# Reshaping an antibody interface against a Bro-N domain protein

The starting design was an antibody Fv directed at a Bro-N domain-containing protein from Pseudomonadota. Every structure here was modelled, and every gain, loss or lack of change is a calculated estimate rather than a measurement.

Target sequence: MATDLIPFSFDSLAVRTFADDAGEPWFCAKDVCDVLGYVNDSDAIKKHCRTKGVAKRDSPTSSGVQALSFINEGNLYRLIIKSRKPEAERFESWVCDESG

Starting design: VH: DVQLQESGPSLVKPSQTLSLTCSVTGDSITSDYWSWIRKFPGNRLEYMGFVYTRRFIYYNPSLKSRISITRDTSKNQYYLDLNSVTTEDTATYYCANDEPGYWGQGTLVTVSA VL: DIVLTQSPATLSVTPGNSVSLSCRASQSVSENLHWYQQKSHESPRLLIKYATERMSGIPSRFSGSGSGTDFTLSINSVETEDFGMYFCQQTTEDPDTFGGGTKLEIK

This is the structural model for those sequences.
Amino acid sequence: MATDLIPFSFDSLAVRTFADDAGEPWFCAKDVCDVLGYVNDSDAIKKHCRTKGVAKRDSPTSSGVQALSFINEGNLYRLIIKSRKPEAERFESWVCDESG
Amino acid sequence: DVQLQESGPSLVKPSQTLSLTCSVTGDSITSDYWSWIRKFPGNRLEYMGFVYTRRFIYYNPSLKSRISITRDTSKNQYYLDLNSVTTEDTATYYCANDEPGYWGQGTLVTVSA
Amino acid sequence: DIVLTQSPATLSVTPGNSVSLSCRASQSVSENLHWYQQKSHESPRLLIKYATERMSGIPSRFSGSGSGTDFTLSINSVETEDFGMYFCQQTTEDPDTFGGGTKLEIK
């Protein structure tokens, strides 16, 4: 079954999320990378994220159900810290307010 | 150029709290996350944990609830508190930024009665 | 925890010769393997990050290779200032872990 997603918007970009069984938020890795300016999301995840904080979930997309990569909040902070985009600080504040 | 310097007592008695300070110059501690690492006699290194903000902190499970890492952005400093120390906590303690990054010179802390 | 096994524990070499230091991970760490040098009475110094990326200011005689579980630090034409301890570190899985080190010493 596809995971129910909750899309949020930041600067006209959607960031898809879901809550796990413990109620903790998980963020679509591609959407986060698009916001933060990582061109290759697989490479960014490999270098900056911790393995336990990455999950794949079958998720609805415009092209049908696909297995998307999601990252937990800790891995989200790891990507924010390493981003060179000026928007990273605003995105961090946005994440804290929305998930909060 | 980022520089890190550890400070604190060199001798702590068993059951007390080991408290160390890392002073950072050349960058703001808000721009990265900041770690404590220790080196035991015999050259074994152990990653203790890091602090970024109150919402993003990591502690090595091997230290359980004995460890606390905090920061003071106004002083550009971050801190290690290790509770209930034993002689097995005798080590050289390093602060470091980024993974991997710059390390301080280290401070030897001996736990002895 | 991911165990990093460094070999040999001690490597004796005549300056001018080349050496290779091994770090093997108990499970894949992808490219998230970093090499440090620590000389007596100094802090650790990062040489190579992400298996192959030499840090600014590190002499070109140092190079890193490998991916997954098997990694090598190579020192081409060892110089006298290269003697000391070498550690690998993985950052794929919390907690970060370090190898036991290789001592590079003069033969």

Antibody residues carry H: for the heavy chain or L: for the light chain, and target residues have no prefix. Numbering runs sequentially along each chain rather than by an antibody scheme.

The heavy chain lay against a helical face of the target, with H:Y52, H:R55 and H:F56 of CDR-H2 covering the area around Y77 and I81. The light chain met a basic stretch from K46 to K52, where L:E53 paired with K47 and L:D94 and L:D96 paired with R50. Each trial modified the best design so far, called the parent sequence, and was compared with it.

## Trial 1: H:Y33K + H:Y52W

H:Y33, in CDR-H1, hydrogen-bonded to R78 and rested on I81. H:Y52 lay against Y77, I81 and E92 and hydrogen-bonded to E92.

The pair was computed to be strongly unfavorable, and no reliable pose emerged. Lysine may have been repelled by R78, while tryptophan is bulkier than tyrosine and lacks its hydroxyl. Either could account for the loss.

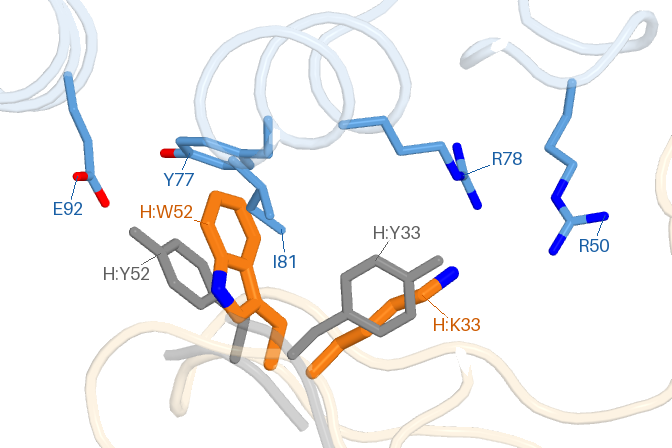
H:Y52W and H:Y33K near R50, Y77, R78, I81 and E92, with old side chains in gray, new ones in orange and target residues in blue. These views use one predicted model apiece and draw its polar contacts as dashes; only those that persist from model to model count as bonds in the text.

## Trial 2: H:Y33H + H:F50L + L:D94R

H:Y33 and H:F50 both contacted R78. L:D94, in CDR-L3, formed salt bridges with R50 and R78.

This variant ranked far lower and could not be placed with confidence. All the substitutions altered the surroundings of R78, but the charge reversal was the clearest suspect, since it would set an arginine against the target's arginines.

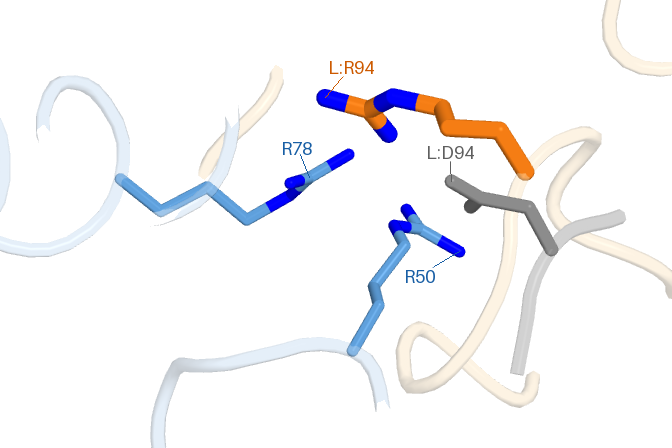
L:D94R beside the target's R50 and R78.

## Trial 3: H:S31R + L:T92A

H:S31, in CDR-H1, only grazed I81. L:T92, in CDR-L3, made a main-chain hydrogen bond with the backbone of T51.

The combination ranked higher and became the parent sequence. H:R31 still just brushed I81, while L:A92 kept the main-chain bond and added another from its backbone to T51. A smaller side chain may have let the loops fit more closely, although the effects of the substitutions could not be separated.

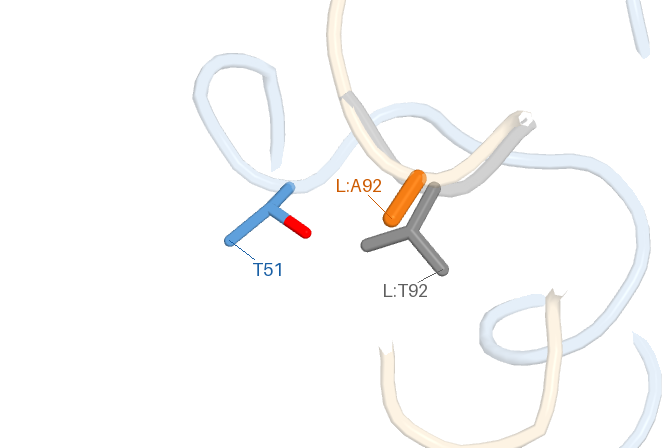
L:T92A next to the target's T51.

## Trial 4: H:D32G + H:Y52N + L:E53A

In the parent sequence, H:D32 formed a salt bridge with K82, as did L:E53 of CDR-L2 with K47. H:Y52 spanned Y77, I81 and E92.

The result was computed to be highly unfavorable, with no dependable binding mode. Glycine and alanine cannot pair with lysines, and asparagine is too short to replace a tyrosine ring, so the design probably lost support in several places at once.

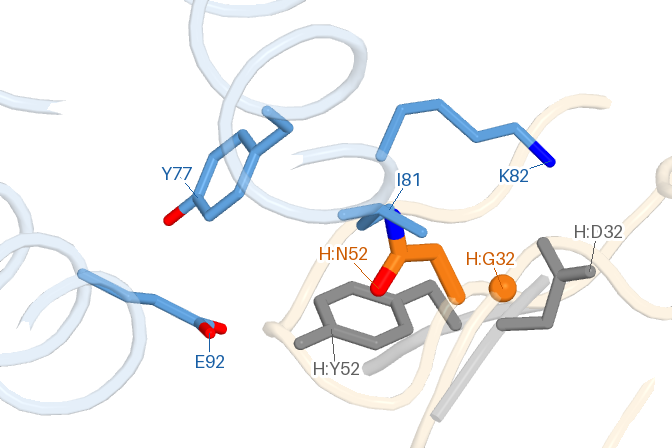
H:Y52N and H:D32G, overlaid on the earlier design's pose, with Y77, I81, K82 and E92.

## Trial 5: H:R55T + L:A92K

H:R55 formed a salt bridge with E73, hydrogen-bonded to Y77 and S99, and lay along Y77 and C96. L:A92 held T51 through its backbone.

The variant ranked lower. H:T55 made no lasting contact, and neighboring H:F56 lost its packing against I81. L:K92 bonded to the backbone of C49 instead of T51. Threonine presumably lacked the reach and charge that arginine supplied, and lysine may have suited the basic loop poorly.

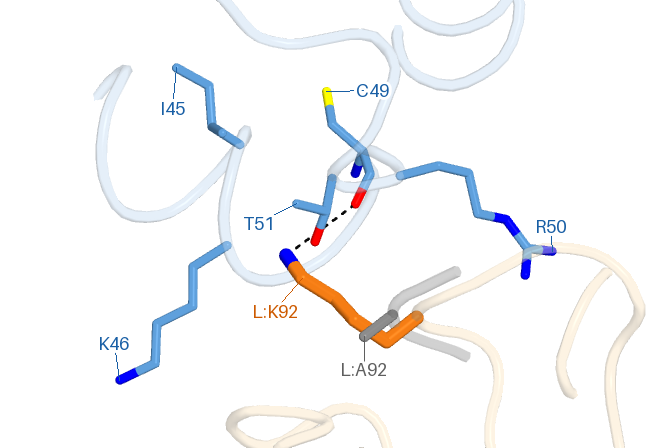
L:A92K among the target's I45, K46, C49, R50 and T51.

## Trial 6: H:Y52F + H:R55V + L:A92Q

These substitutions replaced the tyrosine bonded to E92, the arginine paired with E73 and the alanine alongside T51.

Together they ranked much lower, leaving the pose uncertain. Phenylalanine keeps the ring but not the hydroxyl, and valine offers neither charge nor side-chain hydrogen bonds. CDR-H2 thus probably lost its polar anchors, though the larger glutamine could also have contributed.

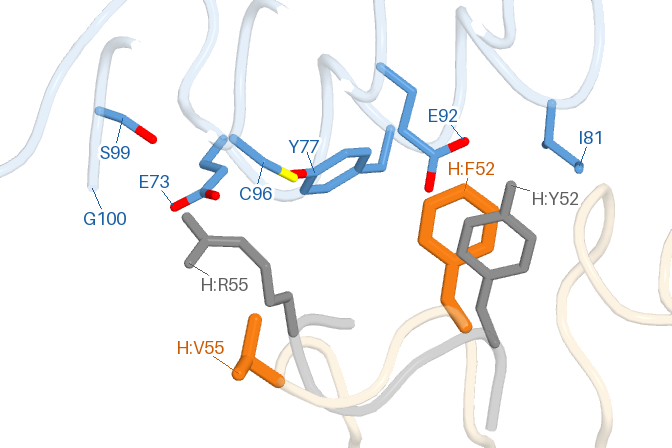
H:Y52F and H:R55V with E73, Y77, I81, E92, C96, S99 and G100.

## Trial 7: H:R54K + H:E99L + L:D96E

H:R54, in CDR-H2, had no consistent target contact, and H:E99, in CDR-H3, only skimmed K82. L:D96 formed a salt bridge with R50.

This set was computed to be favorable and was carried forward. H:K54 and H:L99 remained as peripheral as their predecessors, L:E96 kept the bridge to R50, and H:D32 gained packing against I81. The longer glutamate may have met R50 more comfortably, but the contacts did not clearly explain the gain.

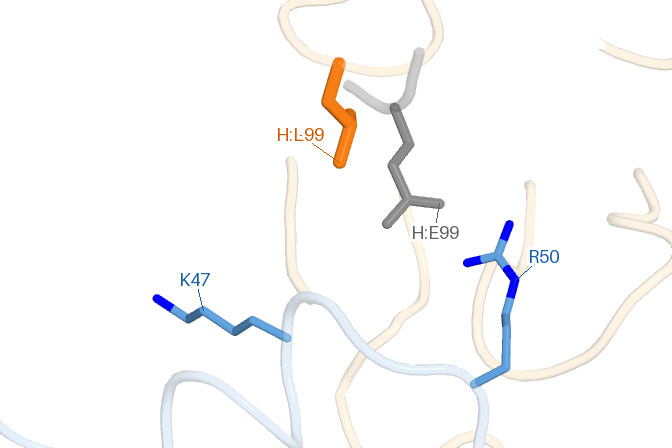
H:E99L shown with the target's K47 and R50.

## Trial 8: H:D32Y + L:E93A

H:D32 touched I81 and paired with K82. L:E93, in CDR-L3, lay against K52.

The design ranked below the parent sequence. H:Y32 made only glancing contact with I81, as did L:A93 with R50. Elsewhere, H:R55 lost its packing on Y77, H:F56 lost its packing on I81, and L:E31 came near the like-charged D43. Removing acids beside lysines may have shifted the whole pose.

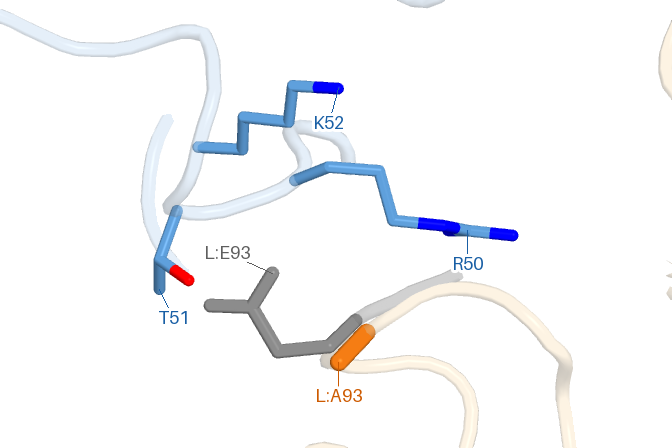
L:E93A near R50, T51 and K52.

## Trial 9: H:F56Y + L:A92S

H:F56 nestled against G74, Y77, R78 and I81, and L:A92 bonded backbone to backbone with T51. Each substitution added a hydroxyl.

The pair was computed to be unfavorable, and the parent sequence stayed. Yet H:Y56 kept its packing and gained hydrogen bonds to R78 and the G74 backbone, while L:S92 bonded more extensively to T51. The contacts did not explain the decline. One possibility is that the new bonds failed to repay the cost of stripping water from the hydroxyls.

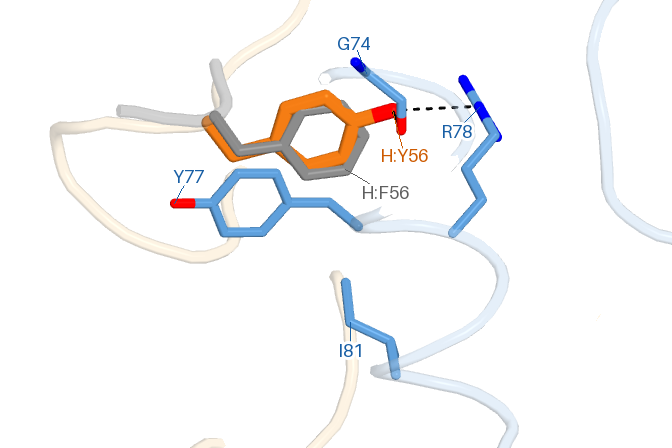
H:F56Y against G74, Y77, R78 and I81.

## Trial 10: H:T53Y + H:F56H

Both positions belonged to CDR-H2. H:T53 was only marginally in contact with E92, whereas H:F56 covered the patch from G74 to I81.

The ranking fell sharply, and the model found no convincing pose. Histidine is smaller and more polar than phenylalanine and may have filled that patch poorly. A bulky tyrosine at H:53 could also have crowded the loop.

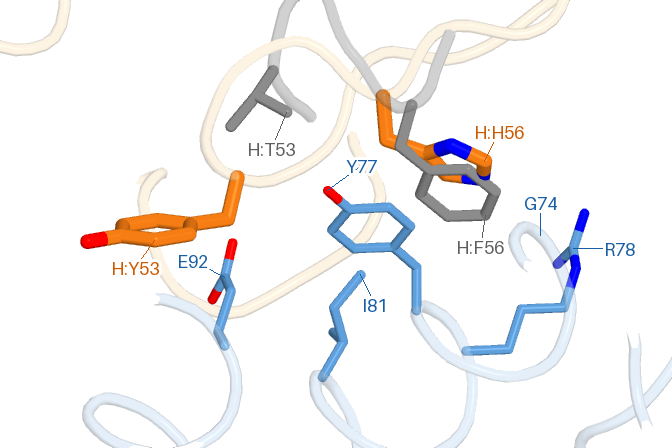
H:F56H and H:T53Y, superimposed on the earlier design's pose, with G74, Y77, R78, I81 and E92.

## Trial 11: H:Y33S + H:D98T

H:Y33 still bonded to R78 and rested on I81. H:D98, in CDR-H3, had paired with K82 at the start but no longer held any stable contact.

The variant ranked higher and became the new parent sequence. H:S33 merely brushed I81, H:T98 stayed unengaged, and H:D32 lost its contacts with I81 and K82. Meanwhile, H:R31 gained packing against E89 and a salt bridge with E92. Removing the large ring may have let CDR-H1 settle toward these acids. The tyrosine was evidently dispensable in this setting, despite its contacts.

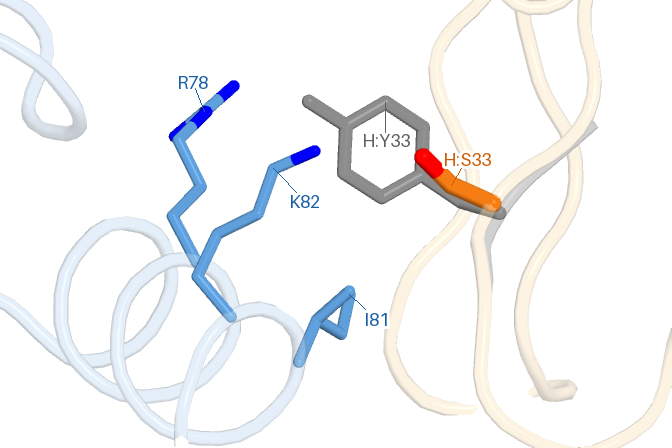
H:Y33S near R78, I81 and K82.

## Trial 12: H:F50Y + L:Y50V

H:F50 now touched R78 only lightly. L:Y50, in CDR-L2, lay against K47 and hydrogen-bonded to its backbone.

These substitutions were computed to be markedly unfavorable, with no trustworthy pose. Valine can provide neither a broad face for the lysine's aliphatic chain nor a hydroxyl for its backbone. That was a plausible cause, though the added hydroxyl at H:50 could not be ruled out.

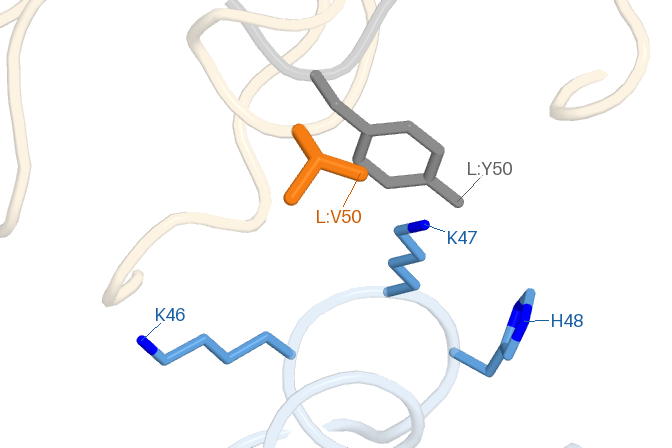
L:Y50V beside K46, K47 and H48.

## Trial 13: H:R31N + L:T91Q + L:D94R

H:R31 formed salt bridges with E89 and E92. L:T91 bonded to R50 through its backbone, and L:D94 bridged R50 and R78.

The variant ranked far below the parent sequence, and its placement was unresolved. Asparagine removed a positive charge from an acidic patch, while arginine introduced one into a basic patch. The shared L:D94R substitution made repulsion a likely factor both here and in trial 2.

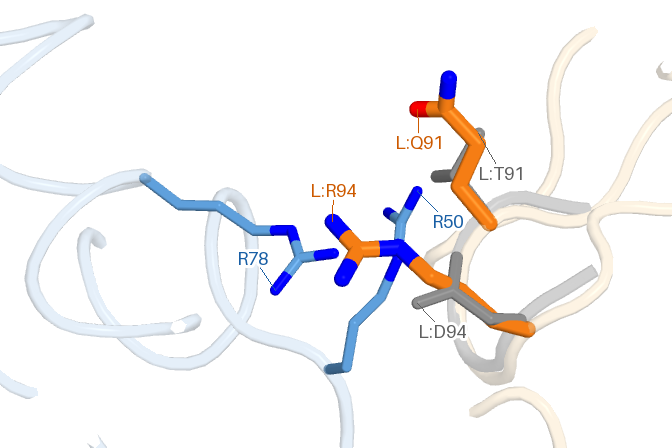
L:D94R and L:T91Q, laid onto the earlier design's pose, with R50 and R78.

## Trial 14: H:R55G + L:A92D

H:R55 reached E73, Y77, C96 and S99, while L:A92 maintained its main-chain bond with T51.

The computed effect was severely unfavorable, and no credible complex formed. Glycine removes the whole side chain and can loosen a loop. Aspartate at L:92, already followed by acidic residues, may have added strain or repulsion.

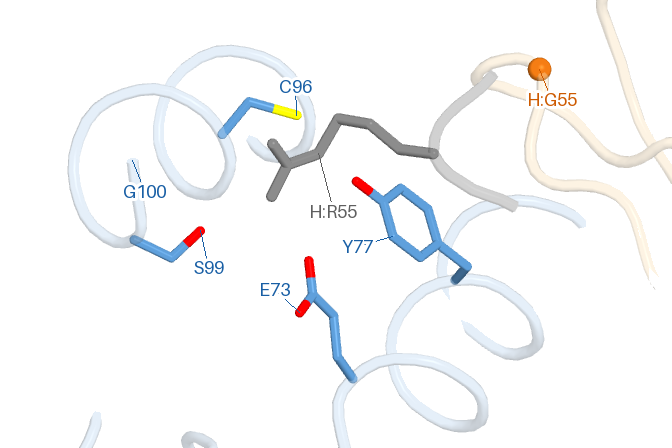
H:R55G, overlaid on the earlier design's pose, with E73, Y77, C96, S99 and G100.

## Trial 15: H:R31S + L:A92N + L:E93D

H:R31 paired with E89 and E92, and L:A92 bonded to the T51 backbone. L:E93 by now lay against T51 and K52, hydrogen-bonding to T51 and to the K52 backbone.

This combination ranked lower. H:S31 only grazed I81, and L:D93 made little contact with R50 and T51. L:N92 added a bond to T51, but L:Y50 lost its bond to the K47 backbone. The lost salt bridges and the shorter reach of aspartate probably outweighed the new interaction.

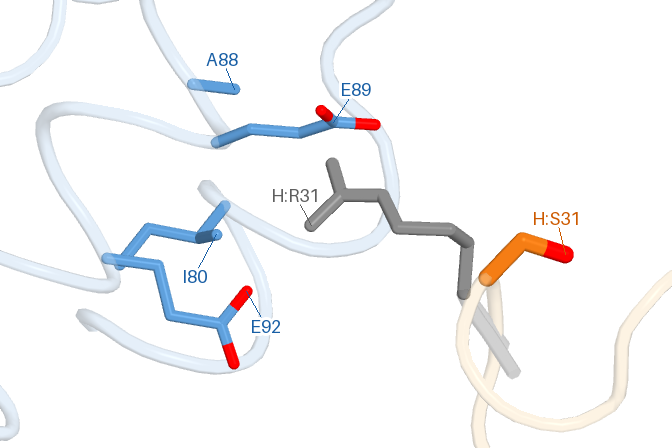
H:R31S with the target's I80, A88, E89 and E92.

## Trial 16: H:Y52H + L:Y50V

H:Y52 packed on Y77, I81 and E92, and L:Y50 on K47. Each tyrosine also made a hydrogen bond, to E92 and the K47 backbone respectively.

The design ranked much lower, without a well-defined pose. Like the other replacements at H:52, histidine could not reproduce tyrosine's combination of ring and distant hydroxyl. However, L:Y50V had also accompanied the large loss in trial 12, so either position may have been responsible.

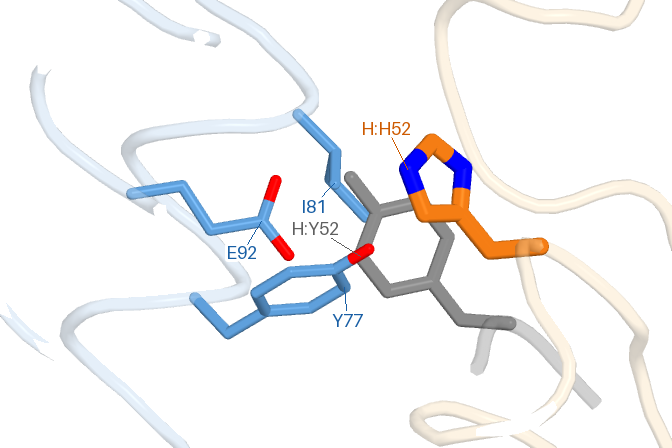
H:Y52H near Y77, I81 and E92.

## Trial 17: H:F56E + L:T91S + L:E93D

H:F56 occupied the patch formed by G74, Y77, R78 and I81. The L:T91 backbone bonded to R50, and L:E93 engaged T51 and K52.

The set was computed to be very unfavorable and gave no reliable placement. Although R78 was nearby, glutamate would have put a charge where a nonpolar ring had packed. Shortening L:E93 may have added to the cost.

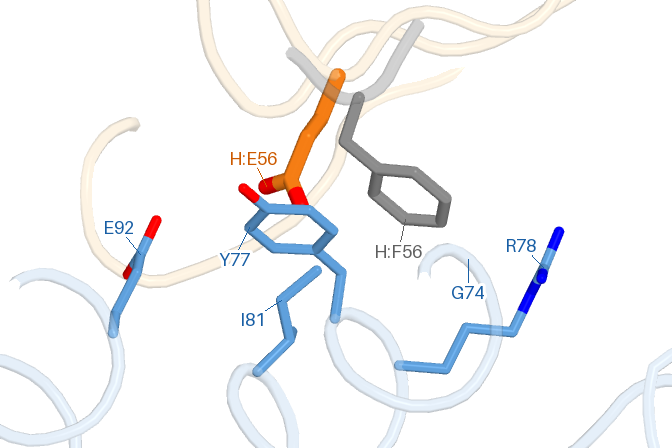
H:F56E, superimposed on the earlier design's pose, with G74, Y77, R78, I81 and E92.

## Trial 18: H:F56E + L:D94T

H:F56 lay against R78 and its helical neighbors, while L:D94 packed on R50 and paired with both R50 and R78.

This pair ranked far lower, and the pose could not be established. Threonine would avoid the repulsion expected from arginine at L:94, but it could not keep the salt bridges. With the phenylalanine also gone, R78 probably lost its partners on both chains.

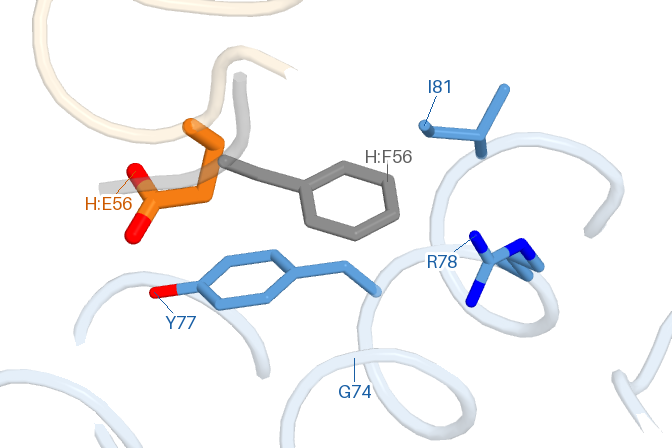
H:F56E, laid onto the earlier design's pose, with G74, Y77, R78 and I81.

## The resulting design

The best design came from trial 11 and carried H:S31R + H:Y33S + H:R54K + H:D98T + H:E99L + L:T92A + L:D96E. It ranked far higher than the starting design, although its predicted interface was only moderately confident and whether it binds is unknown.

Final design: VH: DVQLQESGPSLVKPSQTLSLTCSVTGDSITRDSWSWIRKFPGNRLEYMGFVYTKRFIYYNPSLKSRISITRDTSKNQYYLDLNSVTTEDTATYYCANTLPGYWGQGTLVTVSA VL: DIVLTQSPATLSVTPGNSVSLSCRASQSVSENLHWYQQKSHESPRLLIKYATERMSGIPSRFSGSGSGTDFTLSINSVETEDFGMYFCQQTAEDPETFGGGTKLEIK

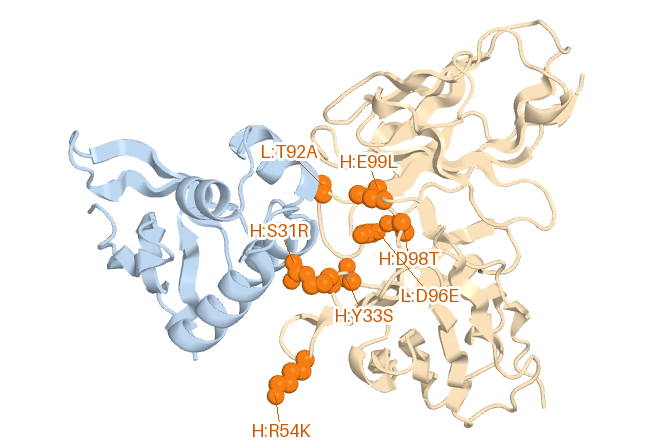
The whole final complex, with the target in pale blue, the binder in pale orange and side chains that differ from the start as orange spheres.

## What the predictions favor for this target

Every trial combined substitutions, so preferences at individual positions remain inferences.

On the helical face, the predictions favor aromatic packing flanked by positive charges. Phenylalanine at H:56 covers G74, Y77, R78 and I81, and tyrosine at H:52 adds packing and a hydrogen bond to E92. Arginines at H:55 and H:31 reach E73 and the E89–E92 patch, respectively. A small serine at H:33 may help CDR-H1 make that approach.

Along the basic stretch, they favor acids of sufficient reach: L:E53 for K47, L:E93 for T51 and K52, L:D94 for R50 and R78, and L:E96 for R50. Tyrosine at L:50 suits K47. L:T91 and L:A92 bond through their backbones, with alanine the preferred choice among the residues tried at L:92.

The predictions argue against placing positive charge near R50 and R78, shortening H:R55 or L:E93, replacing the tyrosines at H:52 and L:50, or making H:F56 more polar. Extra hydrogen bonds alone did not ensure a better ranking. The favored designs kept the aromatic core and its complementary charges while changing the residues around them.